# Fitting a minibinder to an arginine-rich face of GemA

Arginine is an awkward partner. Its charged tip favors a carboxylate or water, while its stem can rest against hydrocarbon. This site on the GemA protein from Rhodocyclales presents several arginines with nonpolar side chains among them, so a binder has to accommodate charge and grease within a small area.

The target sequence: MAAHAPESVRIAARRRAIFAACRAAGIDDAMRRDIVRRVADRTSLTECSLVELGAVLNYLNQTQQGYAGRRRVTPAKDRAPLLGKIDALLAELHRVTGEPHTLKYADAIARRNGWAENIDFADATALHKIIGALNRTLQYKIAGD

The starting design, a helical minibinder of 81 residues: SEFEKLFEELKDAFKEALRKAYEEHGGNLSDVKAQILGSKAAKEMIELAKEYGKDTDDVAEEALEFIDRQIAIIKEEFKNR

Folding the sequences together gives this model.
């Protein structure tokens, strides 16, 4: 779209691009809404300004690229069990250590190891690696140090 | 439902407006002009969704897909004239 296009045309184009990016990345409606709230502080794409839509699109494009060259589309149905396992491991770490372990802990593991920028954009391979790291940490804590 | 009836009416209005614009331009409507019509229609559909308490993101996605499909159809139709 030419840069001089009316604002309404640019808004529609950015919404279209965001929906396409979500489909390509396997981001479902709930995850998209979480991203929009996090990036733009809005409840939906239809409430976003042109600038806010640009920020959401930039976030999606940035997080889809290269964590050590590993970017793959992972359908939401295939992600859900892996995310569920991560949640279970974090809950078990909380139980064993007495300290809360939130998704921020898993995000840090992913980032520190170069597997993903955060859980939201980890592909299946990255999620499996994060699960492995959490499981190893849990076994270490169970063993008493 | 009343929403579904009105939504179909907006779809029909867009198809008619798009065809009329193509005919008025001798079958050679620019992409920008087609997108202006499309963005107006999408805005109307989103506003309808808001009025009836529908998920506006779902409606926006459906609206944009419908608009893109209709533009592709009419482009192909006039290409074969």
């Amino acid at each position: 779209m030419a840069a001089h296009a009316p604002e309404s045309v640019r808004i529609a184009a950015r919404r279209r691009a965001i929906f396409a990016a979500c489909r390509a990345a396997g981001i479902d409606d709930a995850m998209r809404r979480d991203i929009v709230r996090r990036v733009a502080d809005r409840t939906s794409l239809t409430e976003c300004s042109l600038v806010e839509l640009g920020a959401v699109l930039n976030y999606l494009n940035q997080t889809q690229q290269g964590y050590a060259g590993r970017r793959r589309v992972t359908p939401a149905k295939d992600r859900a069990p892996l995310l569920g396992k991560i949640d279970a491991l974090l809950a078990e770490l909380h139980r064993v250590t007495g300290e809360p372990h939130t998704l921020k802990y898993a995000d840090a593991i992913a980032r520190r190891n170069g597997w993903a920028e955060n859980i939201d954009f980890a592909d299946a391979t990255a999620l499996h690696k994060i699960i492995g790291a959490l499981n190893r940490t849990l076994q270490y804590k169970i063993a008493g140090d | 439902s009343e929403f579904e009836k009105l939504f179909e009416e907006l779809k029909d209005a867009f198809k008619e407006a798009l065809r009329k614009a193509y005919e008025e331009h001798g079958g050679n409507l620019s992409d920008v002009k087609a997108q202006i019509l499309g963005s107006k229609a999408a805005k109307e559909m989103i506003e309808l969704a808001k009025e009836y308490g529908k998920d506006t993101d779902d409606v926006a996605e459906e609206a944009l897909e419908f608009i893109d499909r209709q533009i592709a159809i009419i482009k192909e139709e006039f290409k074969n004239r």

All structures and binding effects here are computed estimates that only experiments could confirm.

The binder approaches with its second and third helices. Across from them lie the target's P6, S8 and V9, a helical stretch carrying R15, R16, F19 and R23, the charged D29, R32 and R33, and a segment from S44 to T46. Each round alters the baseline, meaning the best design so far, and every change is in the binder.

Round 1. The Q35L mutant should bind the target less avidly than the baseline. Q35, on the second helix, lies against the target's V9 and hydrogen-bonds to its R16. Leucine keeps the V9 contact but has no polar group to offer arginine, which may account for the decline in this design. The change is dropped.

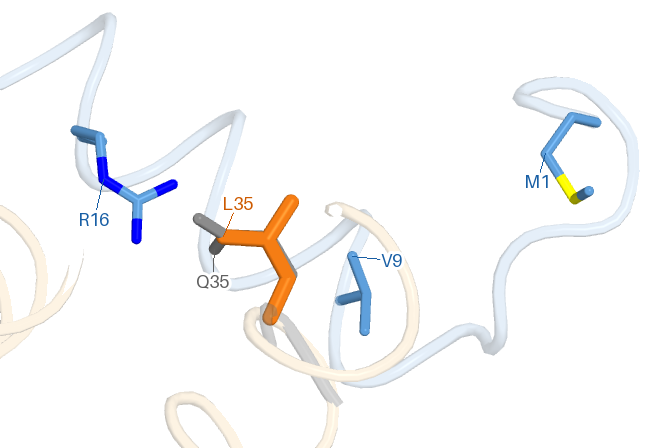
Q35L near the target's M1, V9 and R16, with the old side chain in gray, the new one in orange and target residues in blue. The close-ups each come from a single predicted structure, whose polar contacts are dashed; the text goes by what most predictions agree on, which may be fewer bonds.

Round 2. L64V versus the baseline: predicted to be much weaker. L64, on the third helix, nestles against the target's R15, R16 and F19, a good setting for a flexible hydrocarbon. Valine is shorter, branches next to the backbone and is less comfortable in a helix. The variant cannot be placed reliably on the target, so a poorer fit is only an inference. Leucine stays.

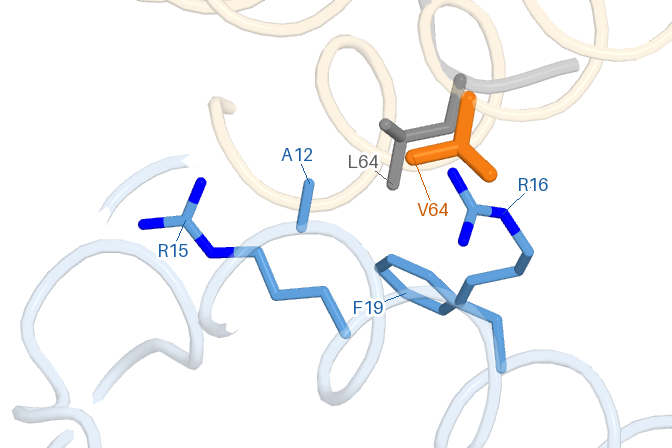
L64V with the target's A12, R15, R16 and F19.

Round 3. It would seem that D58Q with L64I leaves predicted affinity lower. The binder's D58 sits near the target's like-charged D29, and glutamine should ease that repulsion. Isoleucine keeps leucine's volume at position 64 but branches as valine does. With no dependable structure, and both changes made together, neither can be singled out. Both are discarded.

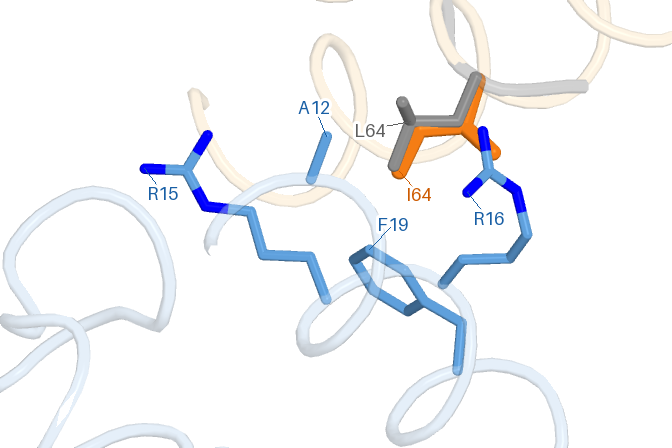
L64I beside the target's A12, R15, R16 and F19.

Round 4. For T56L, the computed effect on binding is strongly unfavorable. T56, at the start of the third helix, both touches and hydrogen-bonds to the target's T46. Leucine removes the hydroxyl and adds bulk, plausibly spoiling a close polar fit, though the variant's position on the target is uncertain. Threonine remains.

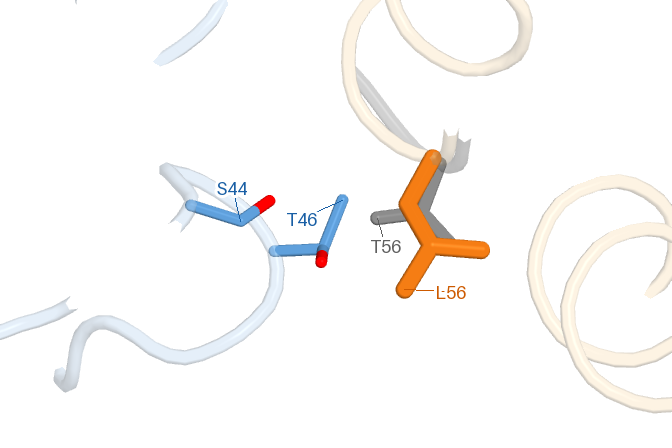
T56L near the target's S44 and T46.

Round 5. Per the model, I36M with L64V probably lowers affinity a great deal. I36, on the second helix, covers the target's nonpolar P6 and V9, and methionine is a longer, floppier substitute. No trustworthy complex emerges. Since L64V does similar damage alone, this round says little about methionine, and neither change is kept.

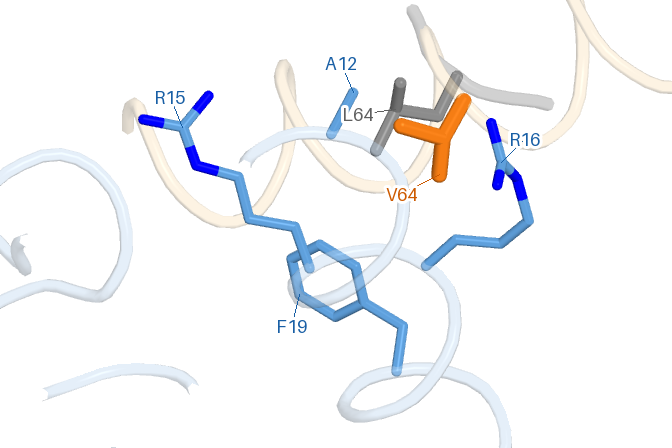
L64V and the target's A12, R15, R16 and F19.

Round 6. Under D58S and A60M, predicted affinity moves downward. Serine removes the binder's charge near the target's D29, while methionine lengthens a small third-helix side chain that touches the target's F19. Both sound chemically reasonable, but the binding geometry is unresolved and the cause cannot be assigned. The baseline stands.

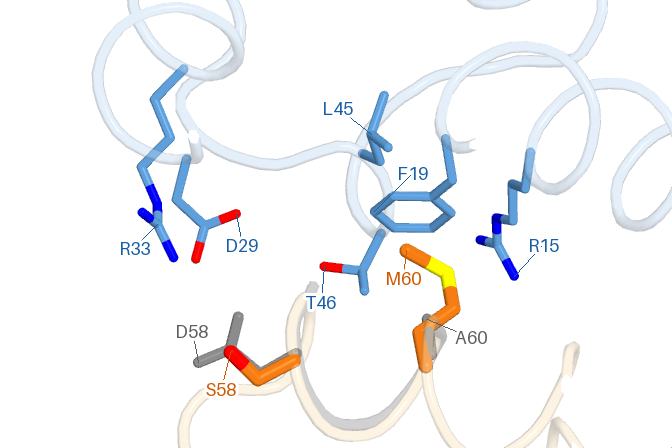
A60M and D58S with the target's R15, F19, D29, R33, L45 and T46.

Round 7. The K43E mutant should bind the target far more avidly than the baseline. K43, on the second helix, has no lasting contact with the target. Glutamate reverses its charge and forms a salt bridge with the target's R15. The likely benefit is that an acid now complements a positive surface that would tend to repel lysine. This design becomes the baseline.

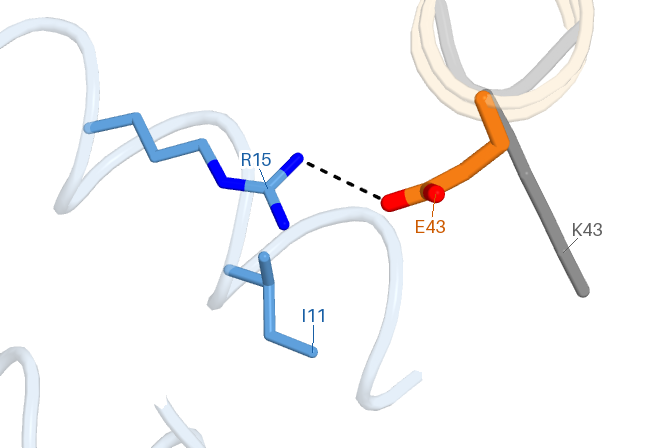
K43E near the target's I11 and R15.

Round 8. E44K versus the baseline: equivalent in predicted binding. Although it neighbors position 43, the binder's residue 44 makes no persistent target contact as either glutamate or lysine. One step along a helix turns a side chain by about 100 degrees, which probably explains why this charge reversal matters so little. The baseline keeps E44.

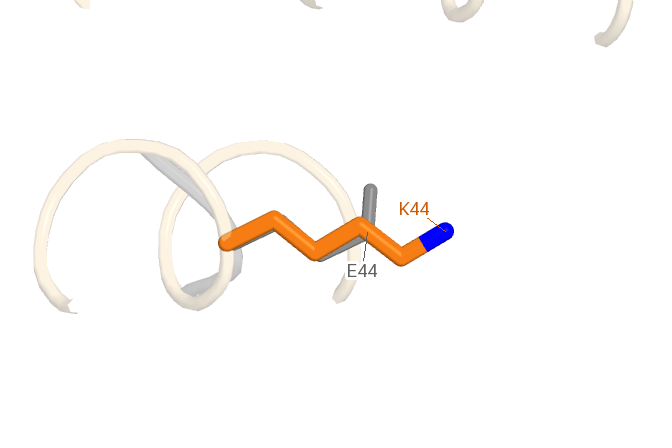
E44K, with no target residue close enough to be drawn.

Round 9. It would seem that S39M with E61I leaves predicted affinity much lower. The binder's S39 hydrogen-bonds to the target's S8 and fits against S8 and V9, while its E61 touches F19 and forms a salt bridge with R23. Methionine may crowd the first spot, and isoleucine cannot pair with arginine at the second. The modelled complex is too uncertain to distinguish these explanations, and both changes are left behind.

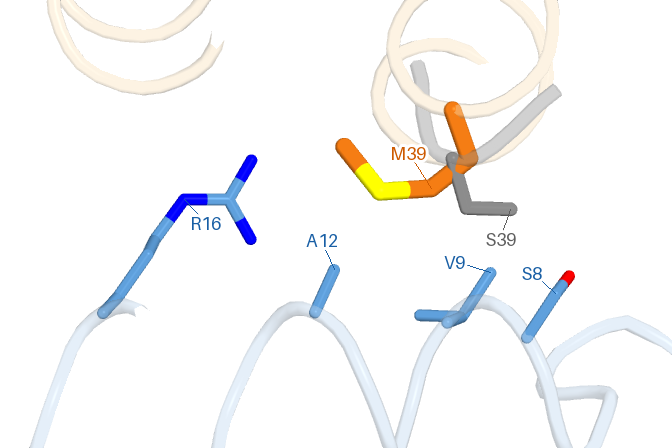
S39M among the target's S8, V9, A12 and R16.

Round 10. For Q35L, now on the baseline containing E43, the computed effect on binding is about neutral. As in round 1, leucine keeps the contact with the target's V9 and loses the hydrogen bond to R16. The contacts do not explain the different outcome, but that bond appears to be dispensable in some backgrounds. Q35 is retained.

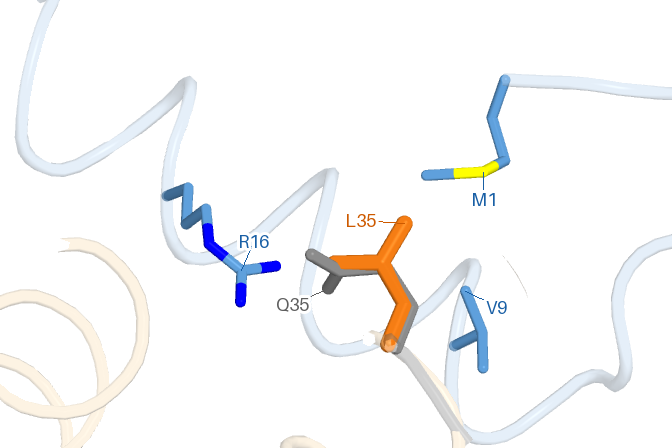
Q35L with the target's M1, V9 and R16.

Round 11. Per the model, D57L with L64Q probably lowers affinity sharply. D57, early in the third helix, forms a salt bridge with the target's R32, sits against S44 and L45, and hydrogen-bonds to the backbone of L45 and T46. Leucine cannot supply those polar interactions, while glutamine puts a polar group where L64 meets R15 and R16. Either could be responsible, and the variant has no reliable placement. Neither is adopted.

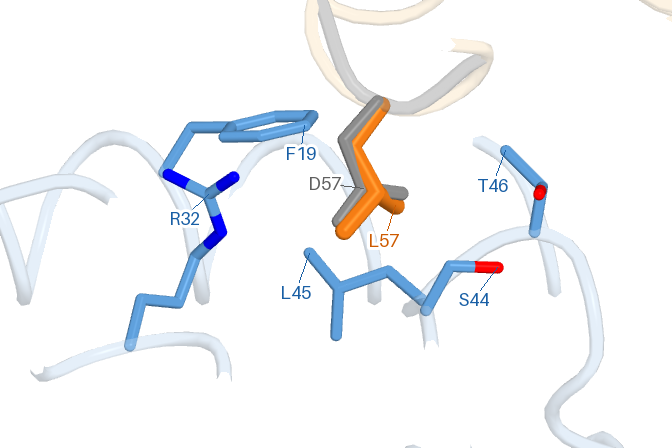
D57L laid onto the earlier design's pose, with the target's F19, R32, S44, L45 and T46.

Round 12. Under I36M and L64H, predicted affinity moves steeply downward. Methionine still meets the target's P6 and V9. Histidine keeps the contacts with R15 and R16 and adds A12, and the binder's D58 gains a salt bridge with R33. These contacts do not explain the loss. A rigid, polar ring may suit position 64 poorly, but methionine could also contribute, and the baseline is unchanged.

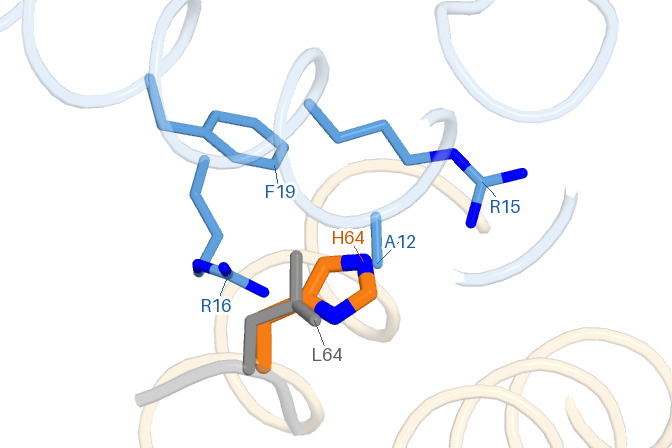
L64H against the target's A12, R15, R16 and F19.

Round 13. The D57R and D68N double mutant should bind far less avidly than the baseline. The binder's D57 pairs with the target's R32, and D68, farther along the third helix, pairs with R16. The first change sets a positive charge opposite another, and the second neutralizes an acid. Lost charge complementarity is a plausible reading, though there is no convincing structure to check it against. Both aspartates stay.

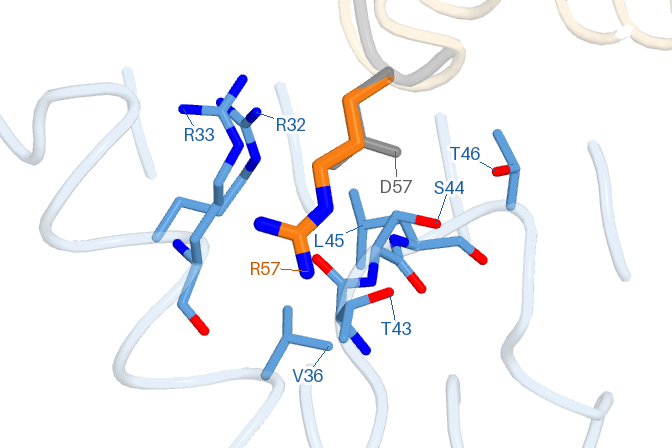
D57R laid onto the earlier design's pose, with target residues including R32, R33, S44, L45 and T46.

Round 14. Q35E with D68N versus the baseline: predicted to be weaker. Glutamate still touches the target's V9 but, despite its charge, loses glutamine's hydrogen bond to R16. Asparagine stays against R16 without the salt bridge, and the binder's L64 picks up a contact with A12. Moving the acid from position 68 to 35 apparently leaves R16 less well partnered, although the individual effects are unknown. The pair is set aside.

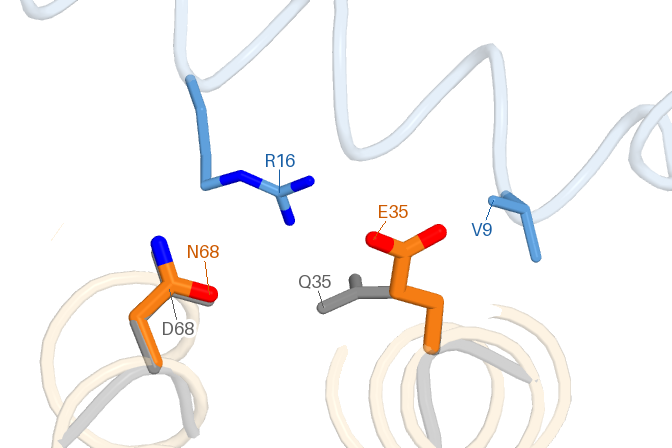
Q35E and D68N with the target's V9 and R16.

Round 15. It would seem that E43W with T56L leaves predicted affinity far lower. Tryptophan gives up the salt bridge to the target's R15, and leucine again removes the hydroxyl facing T46. How this variant would dock is unclear. T56L is already very costly alone in round 4, so tryptophan's share cannot be read, and neither change carries forward.

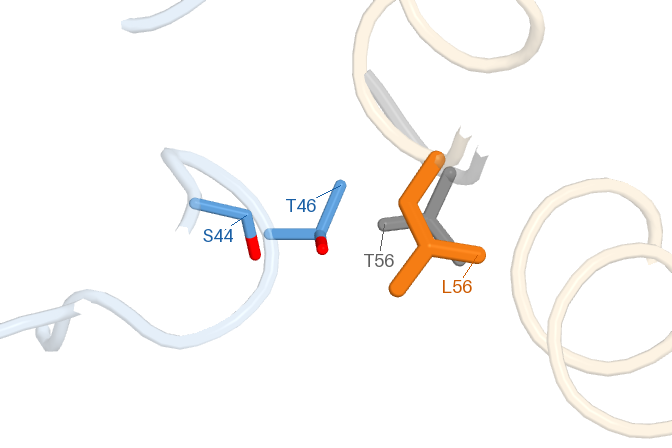
T56L laid onto the earlier design's pose, beside the target's S44 and T46.

Round 16. For D57F, the computed effect on binding is strongly unfavorable. Here position 57 changes alone. A phenyl ring can replace neither the salt bridge to the target's R32 nor the hydrogen bonds to the backbone of L45 and T46. Although the variant yields no credible complex, the result fits the leucine and arginine rounds in suggesting that this spot needs a compact acid. D57 stays.

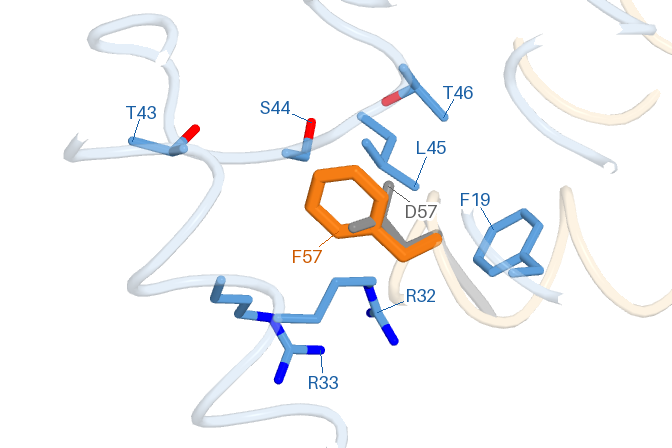
D57F laid onto the earlier design's pose, with target residues including F19, R32, S44, L45 and T46.

Round 17. Per the model, L64F probably lowers affinity substantially. Phenylalanine preserves nonpolar character opposite the target's R15 and R16, but it is larger and flatter than leucine, and the variant's placement is doubtful. Since the smaller valine also fares badly, shape seems to matter here as well as hydrophobicity. L64 is kept.

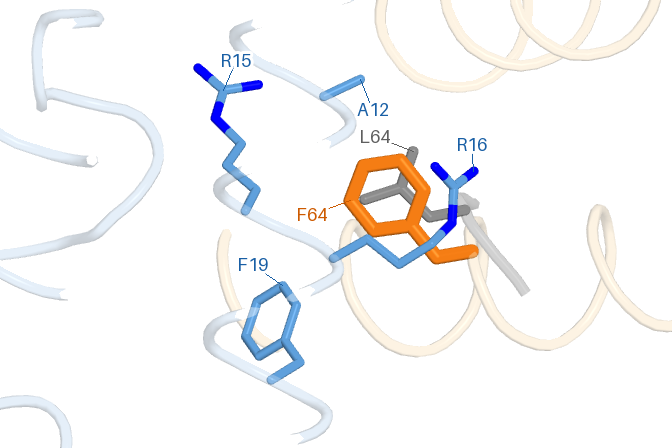
L64F beside the target's A12, R15, R16 and F19.

Round 18. Under S39A and A60L, predicted affinity moves upward. Alanine still touches the target's S8 but gives up the hydrogen bond and the V9 contact. Leucine extends position 60 from F19 alone to R15, F19 and T46. Elsewhere, the binder's T56 and D57 gain hydrogen bonds to S44 and its D58 forms a salt bridge with R33, while the bonds from Q35 to R16 and from D57 to the T46 backbone disappear. Better filling around F19 is an appealing explanation, but neither change is tested alone. Both join the baseline.

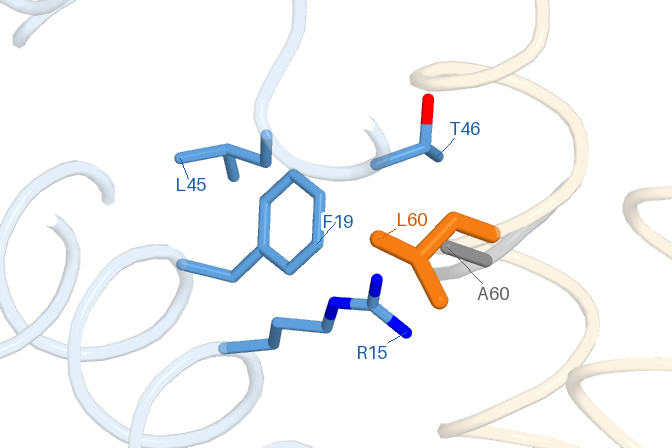
A60L with the target's R15, F19, L45 and T46.

The best design overall combines S39A, K43E and A60L. It has a confidently modelled interface and is predicted to bind far better than the start.

Its sequence: SEFEKLFEELKDAFKEALRKAYEEHGGNLSDVKAQILGAKAAEEMIELAKEYGKDTDDVLEEALEFIDRQIAIIKEEFKNR

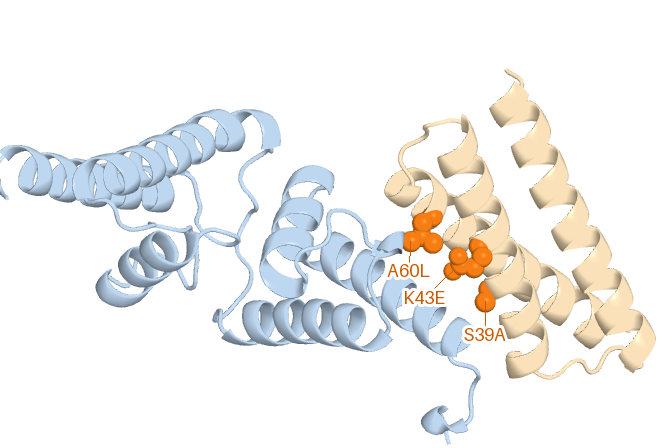
The final complex, with the target in pale blue, the binder in pale orange and side chains that differ from the start as orange spheres.

So what does this target want? The predictions favor acids facing its arginines: the binder's E43 for R15, D57 for R32, D68 for R16, E61 and E65 for R23, and D55 and D58 for R33. The evidence is clearest at positions 43 and 57, while the others rest on combined changes or modelled contacts. Removing D58's charge brings no predicted gain in the pairs tried, despite the target's nearby D29.

Among those acids, the predictions favor leucine at binder position 64, against R15, R16 and F19, and leucine at 60 together with alanine at 39. The binder's I36 covers P6 and V9, its I46 meets T46, and its small, polar T56 complements S44 and T46. Position 35 is less clear-cut, and position 44 tolerates either charge. The computed results argue against lysine at 43, bulky hydrocarbon at 56 or 57, and trading L64 for a shorter or aromatic side chain.